Biochemist: How does a binder grip a surface where water-loving asparagines and glutamines lie among tyrosines and leucines? Burying an amide costs hydrogen bonds to water, while nonpolar side chains favor cover. That is the problem on this LicD/FKTN/FKRP nucleotidyltransferase domain-containing protein from Prochlorococcus marinus.

The target sequence: MAGGKNTSNKLNNTLLYLAQILNNYNIQNWFIAYGTLLGIIRDNSCINNDDDVDIICDKCDYEKIKELLKNNFSLEYGYGINKSKDILKTKSSQLYASIDFYMADIDEQGNFKDNWEKVIWSNCYQNNKLVEYNWNNITLYLPNNAKEKLKGRYGDKWEVPQNNKGPSPKKTII

The starting minibinder, 66 residues long: EEEEDDDDDDDEEEIAALELQIKELEEMILRFMARADANGSGASNEELVEFHQRLFDLRKRKKAAQ

Predicted starting complex, target first:
């Protein structure tokens, strides 16, 4: 029965496969974002009943990511593909939740500008690289100061799980 | 029946075999995920990593055959 939300197991399965693909192609300039980042940092797991897996990625990798998503998931067309190139999105399936790849413009300070959600992720690099996070023996990438960013986005109570709802976003420059 | 060209048939047979293997692996992963949901434990991420690596390899081979 389709409940409109995804179990944490399905979301984790989706993130695991996606990260394995990106790692296999040595694509490193991406990080888990929004509700996905919140779940991993807070609980070491995607949040049960969340909609999708959220990723922010270097827009320069757009064509490479598009091809990988076409080959390994079901790419959803009509969300700015071949126009703004601000997002790539996959369709959900029995195995996998949908994925949102927010394609960010990156400036010299390492600010990742998500033009789809209108959020700026400030100063994401540590020593010119995103922060590696070992999750289930798979490398994920995080923005620098991830906890502070989550507090900025979701408020002082960001570590407290919300019953039947994700935290409400508070800031658009984090 | 209309797929009797030898060269096209070889590629299409390889793709069809890979598609069957992909489908069987996807069904295995689905059963694994359903069991994990039911019992909440022992759904080893190591097993999922292995299944996903095989799935990735099959899809890469399918892409190369196309």
């Amino acid at each position: 029965m389709a409940g409109g939300k995804n179990t944490s197991n399905k979301l984790n399965n989706t993130l695991l496969y996606l990260a394995q693909i990106l790692n296999n192609y040595n694509i490193q300039n991406w990080f888990i974002a929004y509700g996905t980042l919140l779940g991993i940092i807070r609980d070491n797991s995607c949040i049960n009943n969340d909609d999708d897996v959220d990723i922010i990625c270097d827009k320069c990798d757009y064509e490479k990511i598009k091809e990988l998503l076409k080959n390994n998931f079901s790419l959803e067309y009509g969300y700015g593909i071949n126009k703004s190139k601000d997002i790539l999105k996959t369709k959900s399936s029995q195995l996998y939740a949908s994925i949102d790849f927010y394609m960010a413009d990156i400036d010299e300070q390492g600010n990742f500008k998500d033009n789809w959600e209108k959020v700026i992720w400030s100063n994401c690099y540590q020593n010119n690289k995103l922060v590696e996070y070992n999750w289930n023996n798979i490398t994920l990438y995080l923005p620098n100061n991830a906890k502070e960013k989550l507090k900025g986005r979701y408020g002082d109570k960001w570590e407290v799980p919300q019953n039947n709802k994700g935290p409400s976003p508070k800031k658009t420059i984090i | 029946e209309e797929e009797e060209d030898d060269d096209d048939d070889d590629d299409e047979e390889e793709i069809a075999a890979l598609e069957l293997q992909i489908k069987e692996l996807e069904e295995m992963i689905l059963r694994f995920m359903a069991r994990a949901d039911a019992n909440g434990s022992g759904a080893s991420n190591e097993e999922l990593v292995e299944f996903h690596q095989r799935l990735f390899d099959l899809r890469k081979r399918k892409k190369a055959a196309q």

Structural biologist: The binder meets that largely helical site with two helices. Every structure and outcome we discuss is computed, not measured.

Biochemist: On the binder, D37 in helix 1 hydrogen-bonds to target N9, and F56 in helix 2 rests against target I21, N24 and Y25. Would D37A with F56T make predicted binding worse or better?

Structural biologist: Much worse. A37 only grazes N9, and T56 hardly reaches the target. Losing either the hydrogen bond or the nonpolar cover could be responsible.

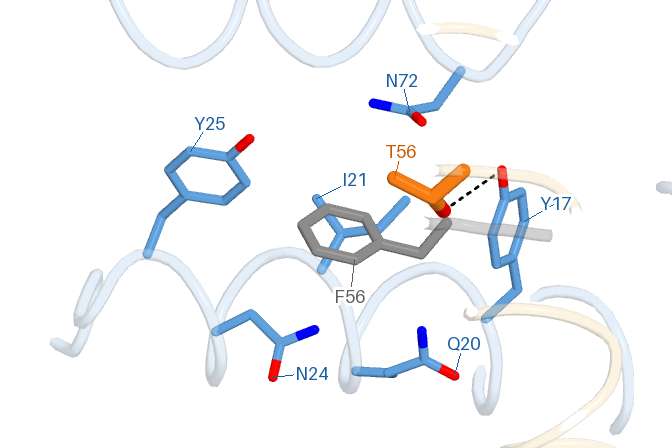
F56T with target I21, N24 and Y25; in close-ups, old side chains are gray, new ones orange and target residues blue. Dashes in these pictures mark polar contacts in a single prediction; the description keeps to bonds found in a majority of the models.

Biochemist: Binder L30, in helix 1, touches target Q94 and L95. With L30Q, does the modelled hold differ?

Structural biologist: Not really. Q30 keeps Q94 and loses L95, so that leucine pairing seems dispensable. We keep the starting sequence as the working design.

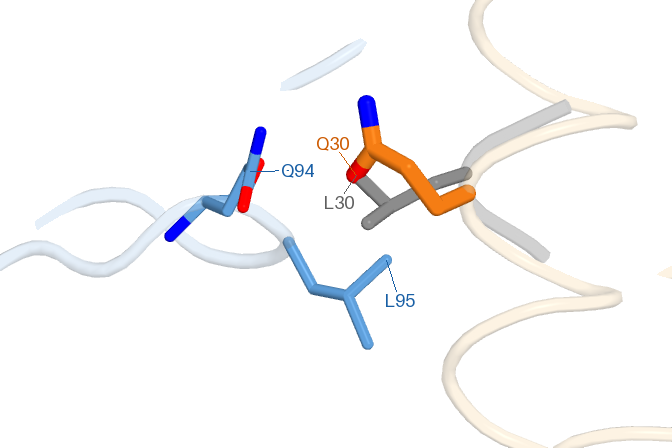
L30Q with target Q94 and L95.

Biochemist: D37L replaces the partner of target N9, and N45Q alters a helix 2 residue hydrogen-bonded to target N136. Is predicted binding more or less avid?

Structural biologist: Far less avid. The binder sits differently, with L37 against target N12, N13, L16, W135 and N136, and Q45 against Q20 and N24. The original hydrogen bonds may help set the pose.

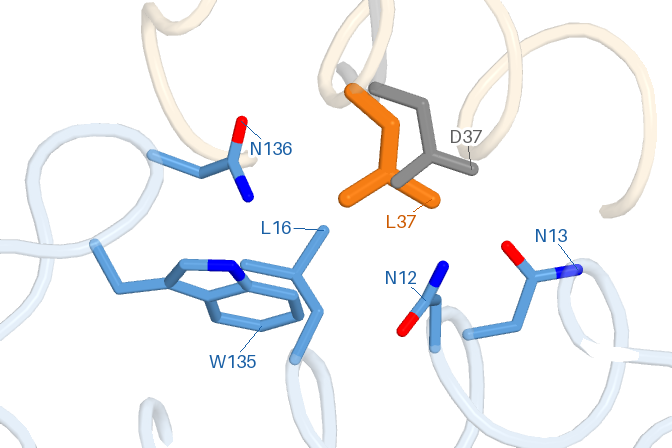
D37L with target N13, L16 and W135, the old binder laid onto the new pose.

Biochemist: In helix 1, E26 touches target L95 and A36 skims N9. What is predicted for E26P with A36V?

Structural biologist: Decline, a large one. Both positions keep their contacts, while those of helix 2 shift. Proline may distort helix 1, though valine also suits helices less than alanine.

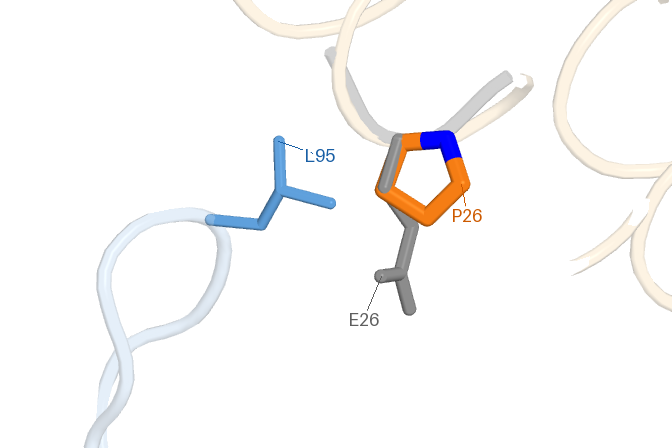
E26P with target L95.

Biochemist: Binder L48, in helix 2, lies against target L16. Would L48H help or hurt in the model?

Structural biologist: It hurts badly. H48 leaves L16 and only brushes N13, and binder H52 loses its hydrogen bond to target Y96. A polar ring is probably a poor partner for that leucine.

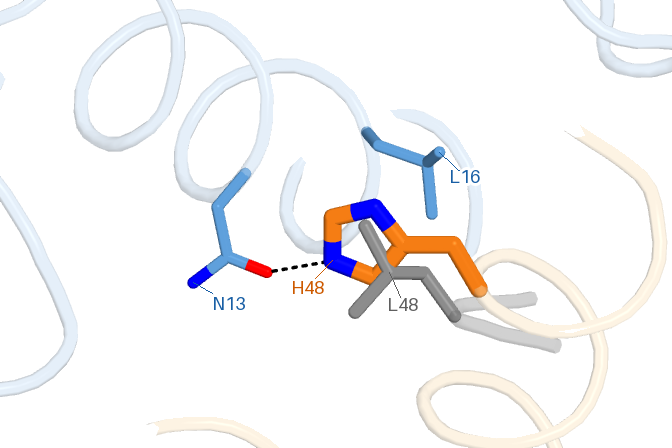
L48H with target N13 and L16.

Biochemist: Helix 1's I29 touches target L95, and D37 bonds to N9. Does swapping in I29A and D37I alter the predicted hold?

Structural biologist: Yes, it loosens. A29 still meets L95, but I37 cannot hydrogen-bond to N9. That loss is a plausible cause, though the smaller residue at 29 may contribute.

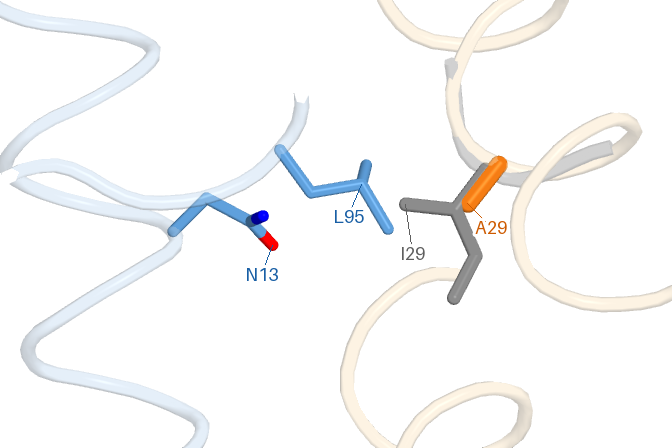
I29A with target N13 and L95.

Biochemist: Binder Q53, in helix 2, hydrogen-bonds to target N24. Is Q53D expected to bind more or less avidly?

Structural biologist: Less avidly. D53 bonds to target Q20 instead, and H52 no longer nestles against N13. The shorter side chain may pull the helix out of position.

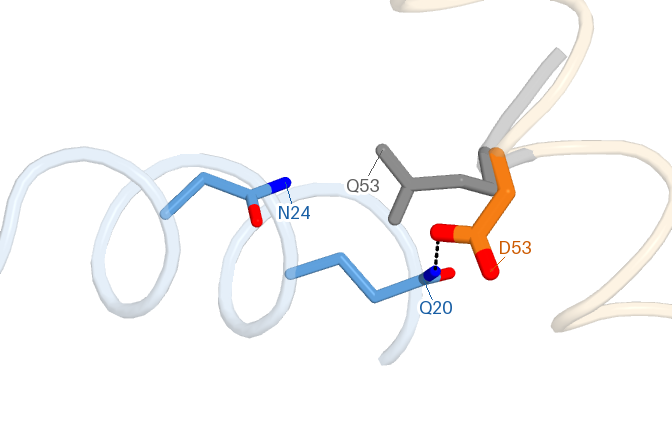
Q53D with target Q20 and N24.

Biochemist: R59, in helix 2, hydrogen-bonds to target Y17 and the backbone of N72, also touching that residue. A verdict on the predicted effect of R59N?

Structural biologist: Improvement. N59 keeps only the Y17 bond. Perhaps a short, neutral amide supplies it without the cost of immobilizing arginine. This becomes the working design.

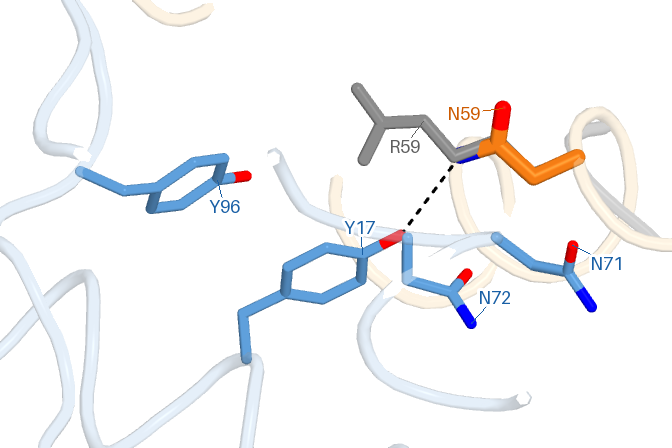
R59N with target Y17 and N72.

Biochemist: Binder I29 touches target L95, and L55 in helix 2 touches Y17. Would I29V with L55M be computed as worse or better?

Structural biologist: Worse. Both contacts persist, but H52 loses its bond to Y96. Subtle changes of shape may disturb it, though neither can be singled out.

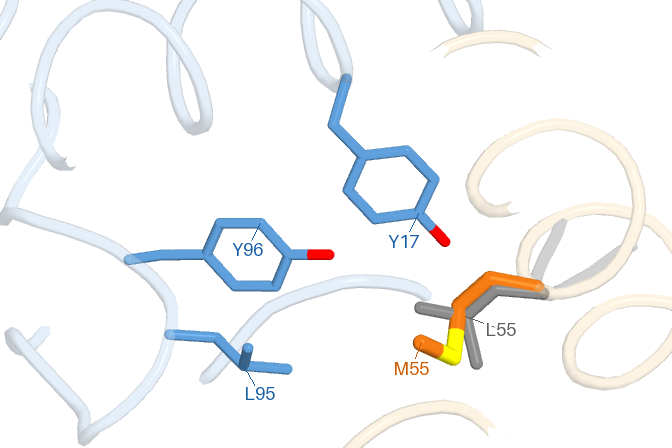
L55M with target Y17, L95 and Y96.

Biochemist: Near the end of helix 2, K63 forms a salt bridge with target E67 and touches N71. Does K63H hold differently in the prediction?

Structural biologist: About the same. H63 gives up the salt bridge and hydrogen-bonds to N71, possibly an even trade. K63 stays.

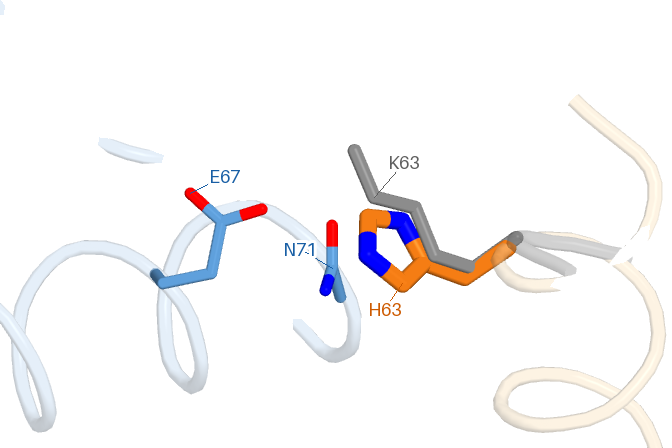
K63H with target E67 and N71.

Biochemist: Helix 1's M33 touches target N9 and N13, while F56 covers I21, N24 and Y25. With M33V and F56L, is modelled binding more or less avid?

Structural biologist: More avid. V33 keeps both partners, L56 loses Y25, and D37 gains a hydrogen bond to target T7. Smaller nonpolar side chains may let the helices settle closer. Both changes enter the working design.

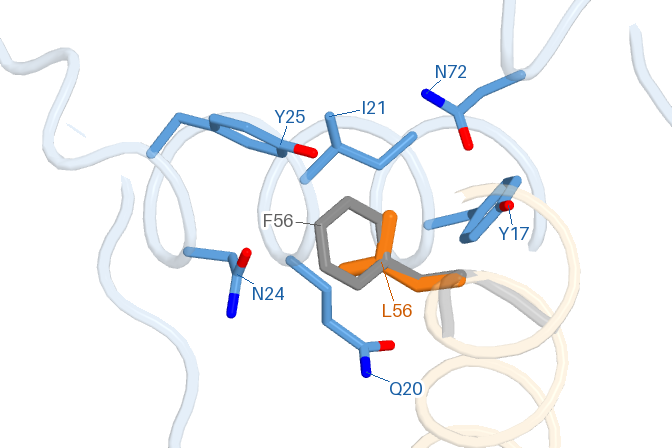
F56L with target I21, N24 and Y25.

Biochemist: K63 still pairs with target E67 and touches N71. What predicted effect has K63H on this background?

Structural biologist: None to speak of. H63 merely touches N71, without a hydrogen bond, suggesting that the salt bridge contributes little.

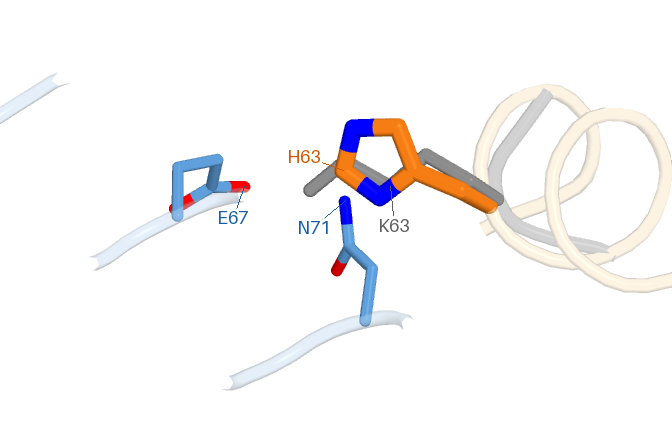
K63H with target E67 and N71.

Biochemist: G42, in the binder's connecting loop, grazes target N9. Would G42K make predicted binding worse or better?

Structural biologist: Neither. K42 also just skims N9, its side chain presumably staying in water. We keep glycine.

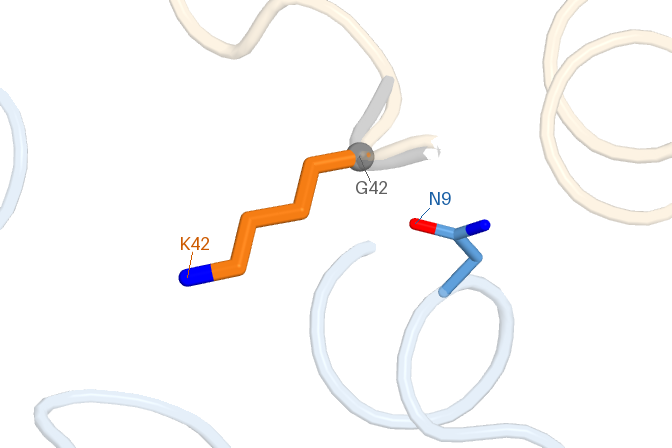
G42K with target N9.

Biochemist: In helix 1, I29 touches target L95 and F32 has no consistent target partner. Do I29M and F32V shift the computed hold?

Structural biologist: Not appreciably. M29 keeps L95, V32 stays out of contact, and L48 picks up target N13. Methionine seems an adequate substitute, but neither change is kept.

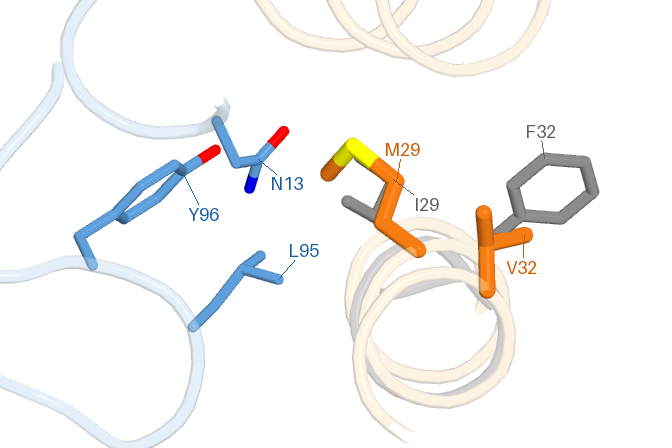
I29M and F32V with target N13, L95 and Y96.

Biochemist: Helix 2's H52 hydrogen-bonds to target N13, Q20 and Y96, and touches L16 and Y17. Is H52Y predicted to bind more or less avidly?

Structural biologist: Far less avidly. Y52 touches N13, L16, Y17 and Y96 without those bonds, and V33 loses N9 and N13. The larger ring probably crowds the site and cannot replace histidine's nitrogens.

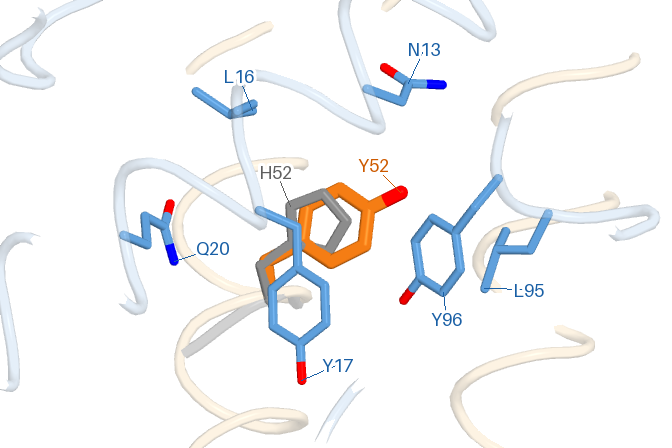
H52Y with target N13, Y17, Q20 and Y96.

Biochemist: Binder A36 brushes target N9, and L56 meets I21 and N24. A verdict on the prediction on A36E with L56F?

Structural biologist: Decline. E36 still only skims N9. F56 regains Y25, but D37 loses T7. That fits leucine allowing a closer seat, although the glutamate could also be responsible.

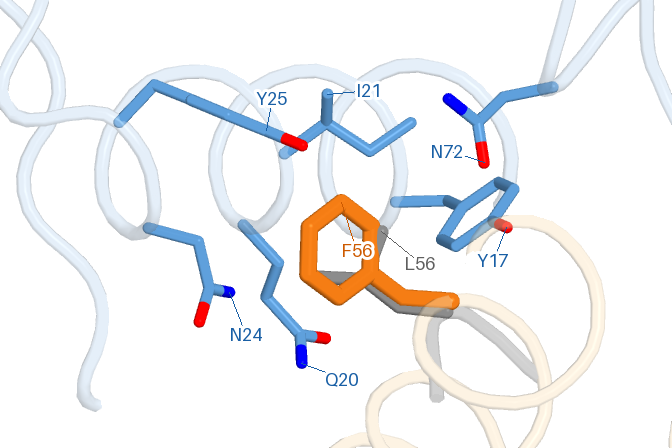
L56F with target I21, N24 and Y25.

Biochemist: D7, early in helix 1, makes no lasting target contact, and K63 meets target E67 and N71. Would D7P with K63H be modelled as worse or better?

Structural biologist: Neither. P7 remains off the interface, where proline probably matters little, and H63 trades the salt bridge for a bond to N71. The working design stands.

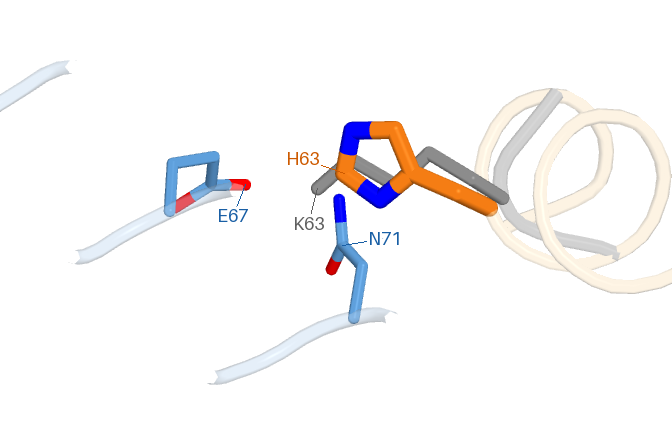
K63H with target E67 and N71.

Biochemist: Binder F32 lacks a steady partner, and N45 hydrogen-bonds to target N136. With F32V and N45A, does the predicted hold differ?

Structural biologist: Yes, it tightens. V32 stays out of contact, A45 touches N136 without the bond, and L48 gains N13. Alanine may stabilize helix 2, but F32V, previously neutral alongside I29M, could share the credit. Both are carried forward.

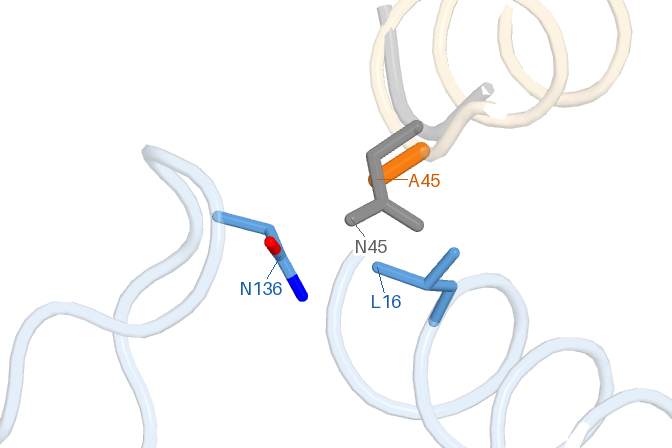
N45A with target L16 and N136.

Biochemist: Binder V33 touches target N9 and N13, and H52 bonds to N13, Q20 and Y96. Are V33M and H52Y together expected to give more or less avid binding?

Structural biologist: Far less avid. M33 meets K10 and N13, Y52 again makes none of histidine's bonds, and D37 loses T7. Tyrosine is the likelier cause, given its effect alone.

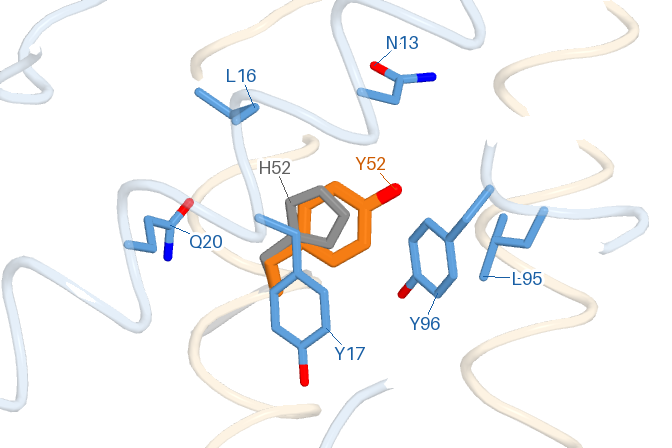
H52Y with target N13, Y17, Q20 and Y96.

Biochemist: Which design comes out best overall?

Structural biologist: The one carrying F32V, M33V, N45A, F56L and R59N. It has a confidently modelled interface and is predicted to bind far better than the start.

Its sequence: EEEEDDDDDDDEEEIAALELQIKELEEMILRVVARADANGSGASAEELVEFHQRLLDLNKRKKAAQ

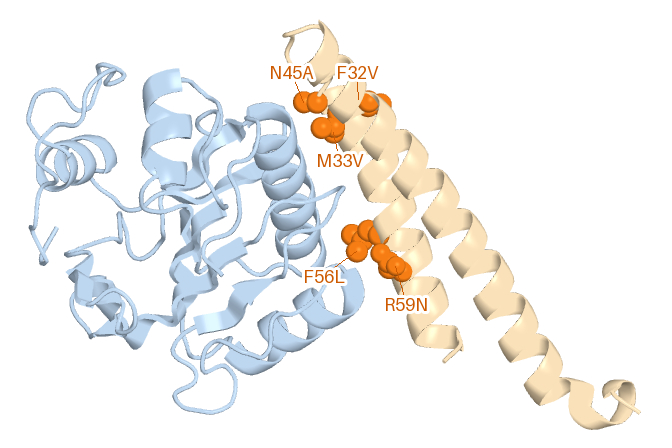
The final complex, with the target pale blue, the binder pale orange and side chains that differ from the start as orange spheres.

Biochemist: So what does this target want from a binder?

Structural biologist: The predictions favor well-fitted polar groups among modest nonpolar ones. On the binder, that means histidine at 52 for target N13, Q20 and Y96, leucine at 48 for L16, asparagine at 59 for Y17, and glutamine over aspartate at 53. Binder V49 and L55, against target L16 and Y17, add nonpolar cover.

From paired changes, and so less certainly, they favor aspartate at 37 for target T7 and N9, valine at 33, alanine at 45, leucine at 56, and isoleucine or methionine at 29. Positions 30, 42 and 63 tolerate the substitutions tried. The predictions argue against tyrosine at 52, histidine at 48, and probably nonpolar residues at 37 or proline where helix 1 meets the target.